The target is the small ribosomal subunit protein uS10, a component of the ribosome's small subunit, and the binder is an antibody Fv made of a heavy chain (H:) and a light chain (L:). Every structure here, and every effect on binding, is computed: a structure prediction model's own judgement of the interface stands in for measurement, so whether any candidate really binds is unknown.

Target sequence: MAGQKIRIRLKSYDHEVIDQSAKKIVETVTNAGATVVGPVPLPTEKNVFCVIRSPHKYKDSREHFEMRTHKRLIDIVDPTPKAVDSLMHIDLPADVNIEIKL

Starting antibody, heavy and light chains: VH: QVQLQQPGAELVKPGASVRLSCKASGYTFTSYVTYWVRQRPGQGLQSIGGIIPSIGIANFNERFKTKATLTVDKSSSIAYLQLNSLTSEDSAVYYCTRKKRGGGPLALDYWGQGTLVTVSA VL: DIQMTQTTSSLSASLGDRVTISCRASQDISNKLNWYQQKPDGTVKLLIYYASKLHSGVSSRFSGSGSGTDYSLTIKNLEQEDIATYFCQQAYDPPITFGGGTKLEIK

The two are predicted to dock like this:
Amino acid sequence: MAGQKIRIRLKSYDHEVIDQSAKKIVETVTNAGATVVGPVPLPTEKNVFCVIRSPHKYKDSREHFEMRTHKRLIDIVDPTPKAVDSLMHIDLPADVNIEIKL
Amino acid sequence: QVQLQQPGAELVKPGASVRLSCKASGYTFTSYVTYWVRQRPGQGLQSIGGIIPSIGIANFNERFKTKATLTVDKSSSIAYLQLNSLTSEDSAVYYCTRKKRGGGPLALDYWGQGTLVTVSA
Amino acid sequence: DIQMTQTTSSLSASLGDRVTISCRASQDISNKLNWYQQKPDGTVKLLIYYASKLHSGVSSRFSGSGSGTDYSLTIKNLEQEDIATYFCQQAYDPPITFGGGTKLEIK
Repeated sequence: MAGQKIRIRLKSYDHEVIDQSAKKIVETVTNAGATVVGPVPLPTEKNVFCVIRSPHKYKDSREHFEMRTHKRLIDIVDPTPKAVDSLMHIDLPADVNIEIKL
Repeated sequence: QVQLQQPGAELVKPGASVRLSCKASGYTFTSYVTYWVRQRPGQGLQSIGGIIPSIGIANFNERFKTKATLTVDKSSSIAYLQLNSLTSEDSAVYYCTRKKRGGGPLALDYWGQGTLVTVSA
Repeated sequence: DIQMTQTTSSLSASLGDRVTISCRASQDISNKLNWYQQKPDGTVKLLIYYASKLHSGVSSRFSGSGSGTDYSLTIKNLEQEDIATYFCQQAYDPPITFGGGTKLEIK
């Protein structure tokens, strides 16, 4: 199955956590003998929220919140059985969303 | 609420095959590795293997490479364990479970109730 | 494969006691050790992961310790609901492997 690729997309609100997780994936898979492309940053997603706090007006009760979703893409080229095992056993923080695709 | 739902029992004849189901609910099925563990009567737990549901790729304990097949139905959030060429040695409780995320090495944080497979003539 | 040994297959204790269950690995597993509780009805729960970290929702009466090849699970103030078989499991090197279990009974 030459040319097979596993694509990993990471998402997190914390840019430090996502970069540490991406590094951990690359190191783990490379140590398992697979070829890695990335990590490549993808465009950051922004979500802005407006919350009205109080019906009683002592102060301005409107607040704007911004949440940024950081994204990283990692491709594993021609994955070995050992590299797949490494993905099954790798530990990532719960606040990192991981999507794995062919 | 995380749940892994398994049928309680299966009675099968020697030489036959059986496919055990594990219905996942309360979490994003494709974001977690699904794992299978066997417990023979009066014995400890033995890993069978795991599957990454989003890509359908499985890895097995060497003992089970020819005995077992792991598959998933992503749209229904169901994992399957198929056991082939059953003998009395395959009589056991078969658990599905999922890999914990965060905080350490591979741990299995939620377990199904197990399916008792009985192989008898 | 890494062999996990629980030399005590059963253990009896009284309510309120402090008990310790031992687990030995055939090689250094660098604290990549988990503990599980299997109730008599077959229900399995994760108690401790990474040798000493308490899983969410598990009573603080449970604690884990150890390093290298030798690990232990401690249960303080033993309660009736603690009647179960306890398994250790290494997560250092595939395939994951379990100890033979220690059955805990109340006198």

Antibody residues carry a chain prefix, target residues carry none, and numbering runs sequentially along each chain rather than following an antibody scheme. The site poses a mixed chemical problem. A helix offers V84, D85, M88 and H89; a strand offers I98 and I100; between them runs a loop containing D91 and L92. A binder must cover greasy side chains while satisfying acidic groups and exposed backbone. In the starting model, H:V33 and H:I52 cover M88, H:I55 lies along I100, K101 and L102, and H:N59 hydrogen-bonds to D85. The third heavy-chain loop (CDR-H3) reaches the target backbone, and L:P94 rests against H89. The starting antibody is the first reference; a candidate replaces it only by ranking higher.

The first candidate combines I to M at position H:51 with N to D at position H:59. H:I51 only grazes M88, while H:N59 hydrogen-bonds to D85 and also contacts M88. What might a negative charge do beside D85? The candidate ranks far lower, and the reference stays. The model finds no placement it trusts, so there are no new contacts to read. Repulsion between two acids probably contributes, though the methionine cannot be excluded.

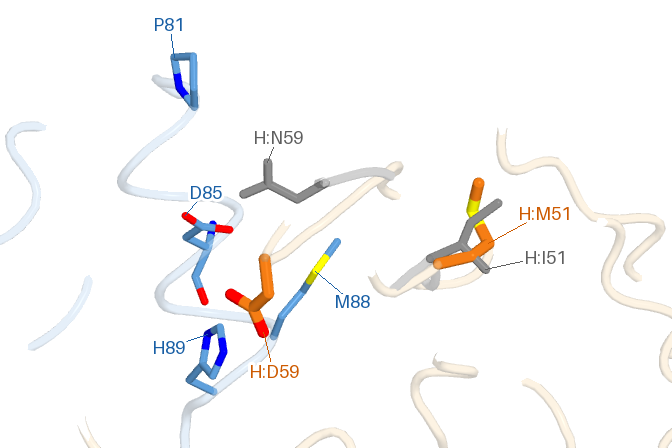
N to D at position H:59 and I to M at position H:51, laid onto the earlier design's pose, with the old side chains gray, the new ones orange and target residues P81, D85, M88 and H89 blue. In every panel, a dashed line is a polar contact in that particular model; a bond that most other predictions lack is treated as absent in the text.

Next come G to I at position H:50 and G to N at position H:104. H:G50 sits lightly against M88, and H:G104 uses its backbone to hydrogen-bond to D91. Both substitutions give a side chain to a residue that had none. The pair is predicted to be strongly deleterious, again without a dependable placement, and the reference is unchanged. Added bulk in close quarters is a plausible cause, but the two effects cannot be separated.

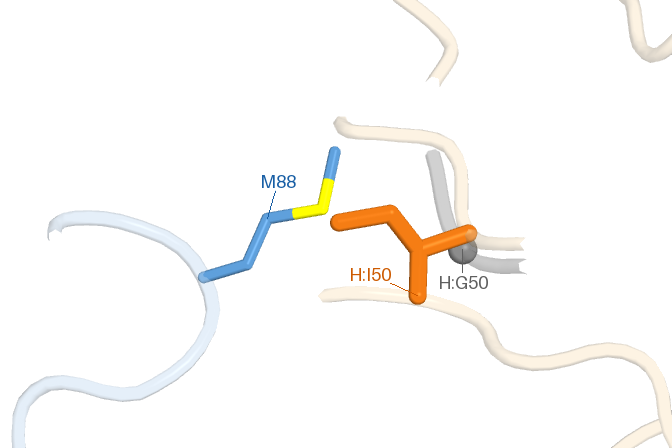
G to I at position H:50, laid onto the earlier design's pose, beside target residue M88.

Three substitutions follow: S to K at position H:31, L to V at position H:106, and A to S at position L:91. H:S31 lightly touches N97 and I98, H:L106 packs against H89, and L:A91 has no lasting target contact. This candidate ranks higher and becomes the reference. H:K31 forms a salt bridge with E99, H:V106 keeps the H89 contact, and L:S91 still touches nothing steadily. H:K99 also gains a hydrogen bond to the backbone of M88. The new charge pairing is a reasonable explanation, but the gain belongs to the set of three.

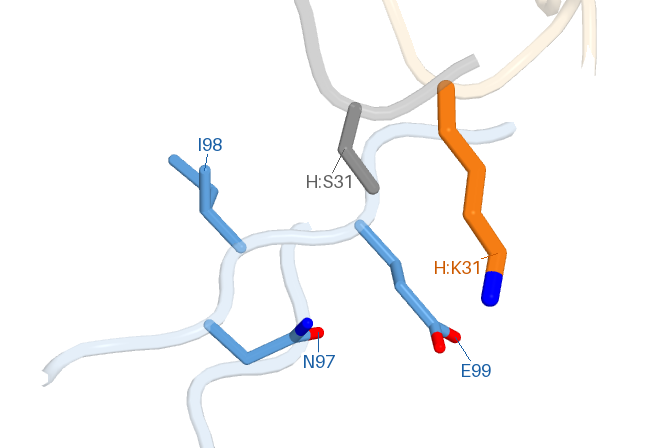
S to K at position H:31, near target residues N97, I98 and E99.

Now consider I to F at position H:55 with P to S at position H:105. In the new reference H:I55 packs on I6, I100, K101 and L102, while H:P105 makes slight contact with H89 and D91. Does a larger, aromatic side chain fill the strand site better? The prediction is far worse, with no interface the model can commit to, so the reference remains. Phenylalanine's different size and shape may not fit where isoleucine does, although the serine changed too.

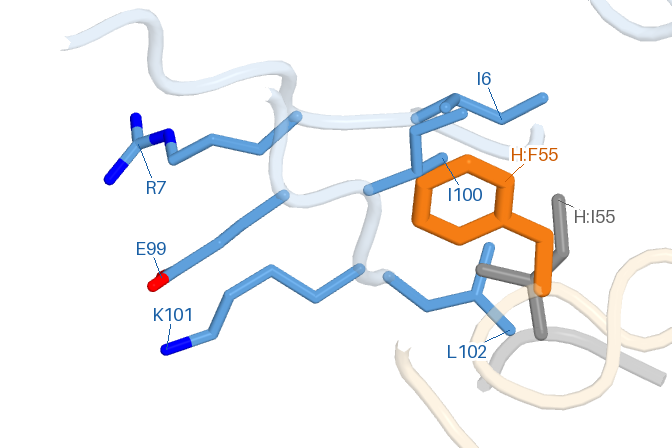
I to F at position H:55, laid onto the earlier design's pose, with target residues I6, R7, E99, I100, K101 and L102.

The same strand contact is tested more gently by I to L at position H:55, joined by G to V at position H:104. Leucine is as greasy as isoleucine but branches differently; H:G104 now only brushes D91. This candidate also ranks far lower, its placement unresolved, and is set aside. Shape at H:55 may matter as well as greasiness, yet the valine replacing glycine could be equally responsible.

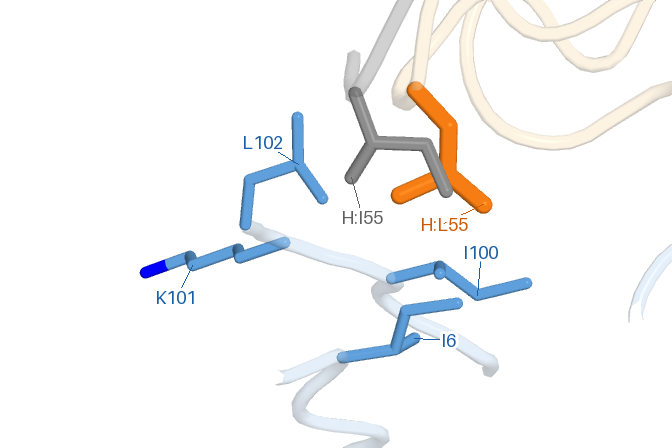
I to L at position H:55, near target residues I6, I100, K101 and L102.

Another candidate carries I to Y at position H:57 and N to E at position H:59. H:I57 packs on V84, and H:N59 keeps its hydrogen bond to D85 and its contact with M88. The pair is predicted to be severely deleterious, the model offers no reliable contacts, and the reference holds. Glutamate, like aspartate before it, would put a negative charge near D85, which is a likely but unisolated part of the problem.

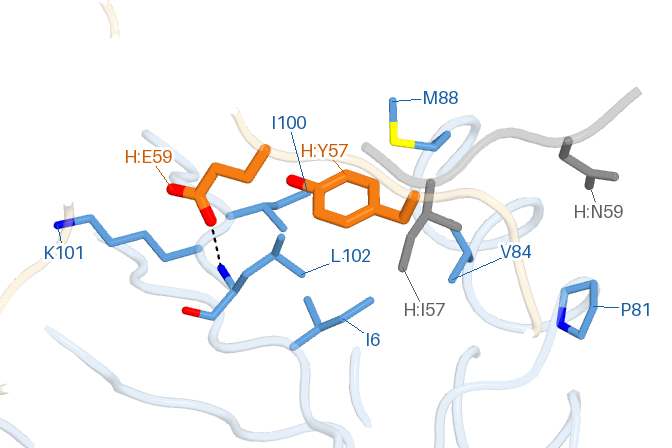
I to Y at position H:57 and N to E at position H:59, near target residues I6, P81, V84, M88, I100, K101 and L102.

Y to H at position H:35 is then paired with I to F at position H:55. H:Y35 lies lightly against M88 and H89; H:I55 still spans I6, I100, K101 and L102. Phenylalanine thus returns with a different partner. The result is again far below the reference, which is retained, and no trustworthy interface emerges. A poor fit for the larger aromatic ring at H:55 would suit both results, but histidine may also contribute.

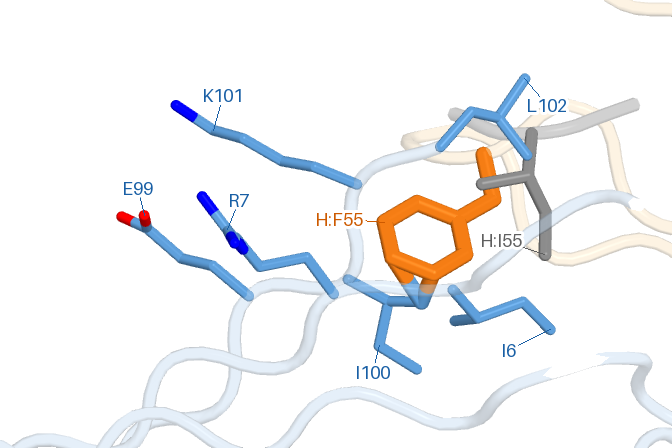
I to F at position H:55, near target residues I6, R7, E99, I100, K101 and L102.

Two aromatic replacements come together in N to F at position H:59 and P to F at position L:94. H:N59 has its D85 and M88 contacts, and L:P94 packs on D85 and H89. The candidate ranks far lower, with its binding mode left undefined; the reference does not move. Phenylalanine's side chain cannot replace asparagine's hydrogen bond to D85, a likely cost, while the effect at L:94 remains unknown.

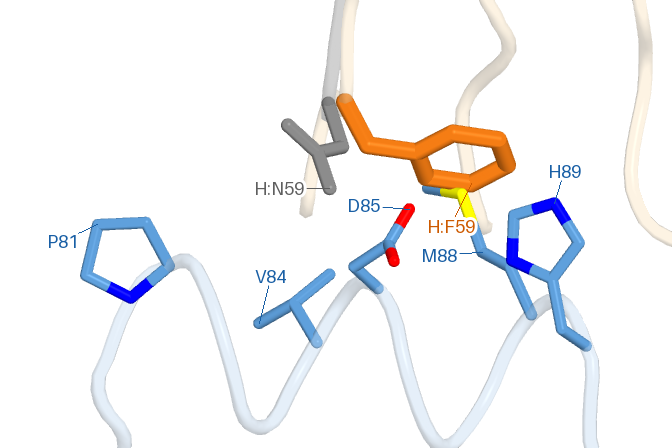
N to F at position H:59, laid onto the earlier design's pose, with target residues P81, V84, D85, M88 and H89.

Attention returns to the start of CDR-H2 with G to Y at position H:50 and I to M at position H:51. Both original residues touch M88 only lightly. Is there room for more contact? The model predicts a large loss and no settled interface, so the reference is kept. Tyrosine is far bulkier than glycine, and crowding is a fair inference, though methionine changes the neighbouring position too.

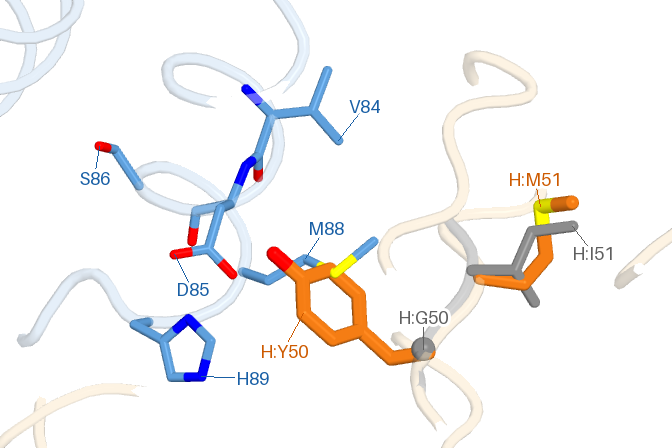
G to Y at position H:50 and I to M at position H:51, laid onto the earlier design's pose, with target residues V84, D85, S86, M88 and H89.

The next candidate joins I to L at position H:55, P to I at position H:105 and V to T at position H:106. H:I55 packs on I6, I100, K101 and L102; H:P105 grazes H89 and D91; H:V106 packs on H89. The trio ranks far lower, without interpretable contacts, and does not go forward. Threonine is more polar than valine, and leucine differs in shape from isoleucine, but nothing here says which substitution matters most.

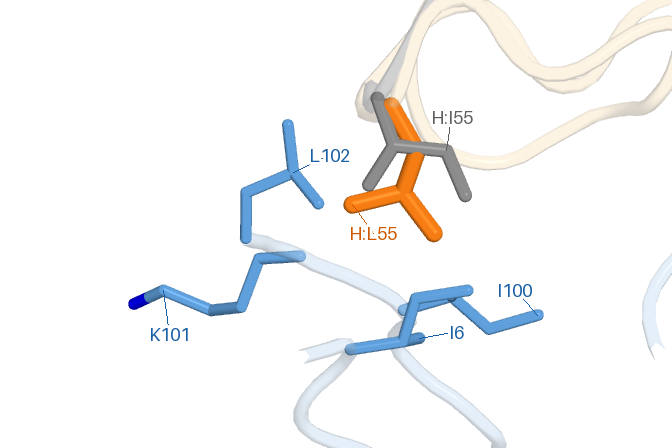
I to L at position H:55, laid onto the earlier design's pose, with target residues I6, I100, K101 and L102.

I to L at position H:52 is combined with R to L at position H:101. H:I52 packs on M88 and I100, while H:R101 has only a slight contact with N97. The pair is predicted to be beneficial and becomes the new reference. H:L52 keeps both contacts, and H:L101 now packs on I98 and I100. The backbones of H:G103 and H:G104 pair with those of V96 and L92, and H:N59 adds a hydrogen bond to the backbone of P81, although H:V106 loses its packing on H89. A greasy side chain plausibly suits the isoleucines better than arginine does.

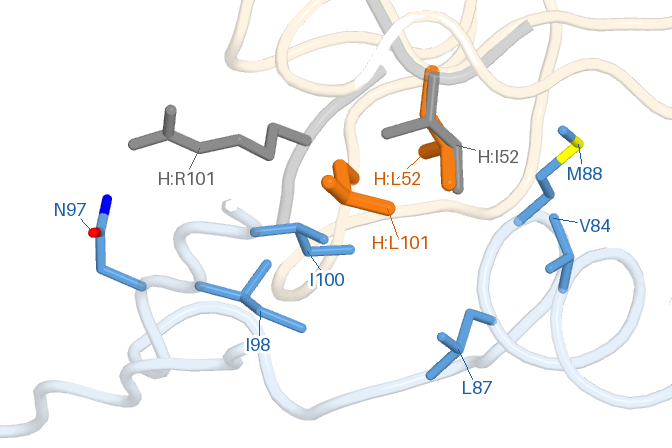
I to L at position H:52 and R to L at position H:101, near target residues V84, L87, M88, N97, I98 and I100.

Three positions now go back to their starting residues: L to R at position H:101, V to L at position H:106, and S to A at position L:91. In the reference H:L101 covers I98 and I100, H:V106 packs on D91, and the backbone of L:S91 hydrogen-bonds to H89. The triple reversal ranks far lower and gives no firm interface, leaving the reference in place. Loss of the greasy contact at H:101 is a sensible suspect, not an isolated cause.

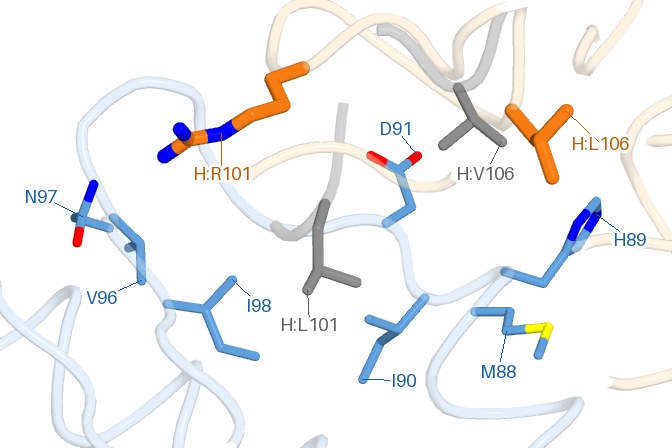
L to R at position H:101 and V to L at position H:106, laid onto the earlier design's pose, with target residues M88, H89, I90, D91, V96, N97 and I98.

Charge enters the M88 contact through L to R at position H:52, alongside G to P at position H:103 and G to S at position H:104. H:L52 packs on M88 and I100; the two glycines pair through their backbones with V96 and L92. The candidate is predicted to be far worse, and the reference stands. This time the contacts are readable: the antibody shifts, and H:R52 hydrogen-bonds to the backbones of L87 and I90. However, H:P103 and H:S104 have no steady contact, and H:S54 loses its hydrogen bond to the backbone of I100. The lost backbone pairing probably outweighs what arginine gains.

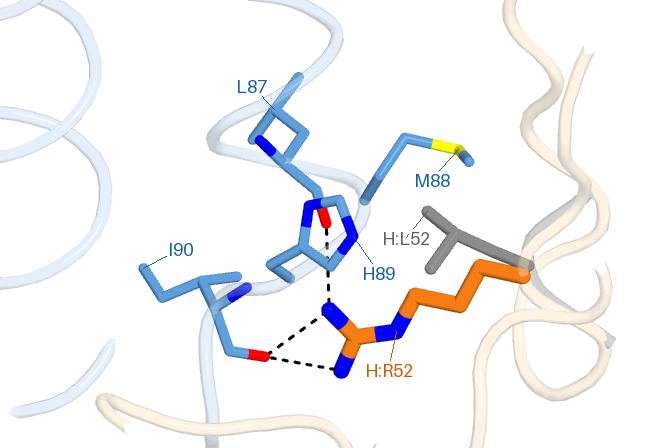
L to R at position H:52, with the old binder laid onto the new pose, near target residues L87, M88, H89 and I90.

Y to L at position H:35 is tried with G to P at position H:102. H:Y35 lightly touches M88 and H89, and H:G102 lies close to I90, L92, V96 and I98. The pair ranks far lower, so the reference persists. H:P102 does pack on I90, L92 and I98, but H:L35 has no lasting contact, H:L101 lets go of I98, and H:G103 loses its backbone pairing with V96. Proline's rigidity may disturb the loop, at a cost greater than its added packing.

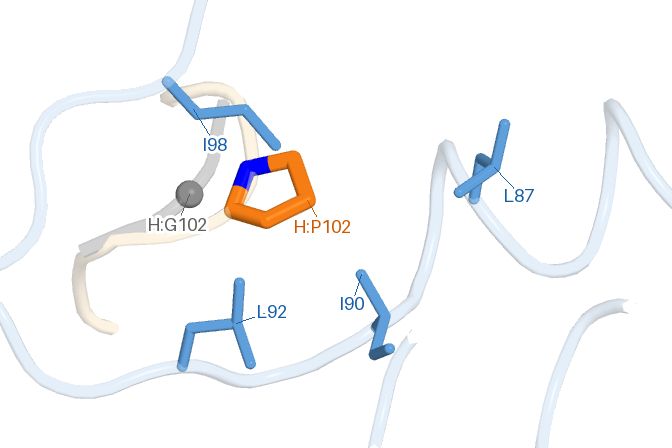
G to P at position H:102, near target residues L87, I90, L92 and I98.

Finally, P to T at position H:53 accompanies G to D at position H:102. H:P53 has no steady target contact, and H:G102 only skims I90, L92, V96 and I98. This candidate ranks higher and takes over as the reference. H:T53 still makes no lasting contact, whereas H:D102 hydrogen-bonds to N97 and to the backbone of I98. The new polar contacts are the likelier source of the gain, although the threonine is not tested alone.

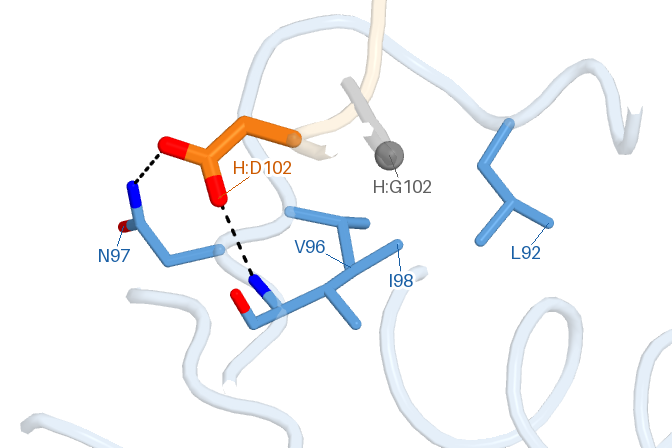
G to D at position H:102, near target residues L92, V96, N97 and I98.

That last candidate is the best overall, and it ranks far above the starting antibody in the predictions. Its seven substitutions are S to K at H:31, I to L at H:52, P to T at H:53, R to L at H:101, G to D at H:102, L to V at H:106 and A to S at L:91. The salt bridge seen when H:K31 arrived is not among the final model's steady contacts, so its lasting role is uncertain.

Final antibody, heavy and light chains: VH: QVQLQQPGAELVKPGASVRLSCKASGYTFTKYVTYWVRQRPGQGLQSIGGILTSIGIANFNERFKTKATLTVDKSSSIAYLQLNSLTSEDSAVYYCTRKKLDGGPVALDYWGQGTLVTVSA VL: DIQMTQTTSSLSASLGDRVTISCRASQDISNKLNWYQQKPDGTVKLLIYYASKLHSGVSSRFSGSGSGTDYSLTIKNLEQEDIATYFCQQSYDPPITFGGGTKLEIK

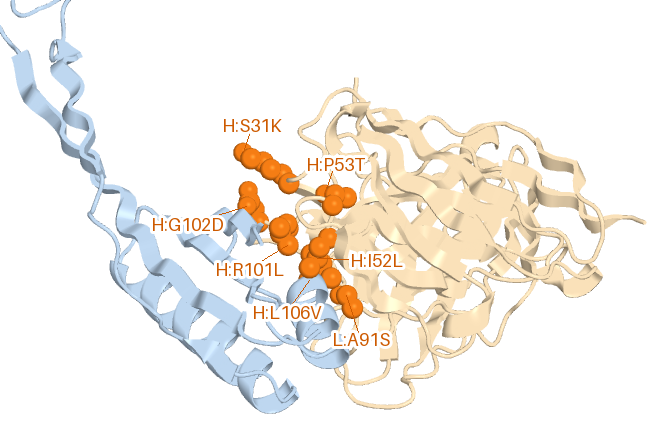
The whole final complex, with the target pale blue, the binder pale orange and the side chains that differ from the start shown as orange spheres.

For this target, the predictions favor a greasy core with polar contacts around it. H:V33 and H:L52 cover M88, H:L52 and H:L101 meet I100, and H:I57 reaches I6 and V84. At H:55, isoleucine spans I6 and I100 to L102; every candidate with phenylalanine or leucine there ranks far lower, always with other changes present. At H:59, a neutral side chain that can hydrogen-bond suits D85 and the backbone of P81. Aspartate, glutamate and phenylalanine all appear in far weaker candidates, so extra acid beside D85 is best avoided.

In CDR-H3, the predictions favor aspartate at H:102 for N97 and the I98 backbone, and glycines at H:103 and H:104 for backbone pairing with V96 and L92. Proline at H:102 or H:103, and side chains at H:104, appear only in losing combinations. Bulk at H:50 deserves the same caution. Tyrosine at H:35 can hydrogen-bond to H89, while on the light chain L:K32 forms a salt bridge with D91 and L:P94 packs on D85 and H89. Keep these contacts while testing changes singly, because most of the lessons here come from substitutions made together.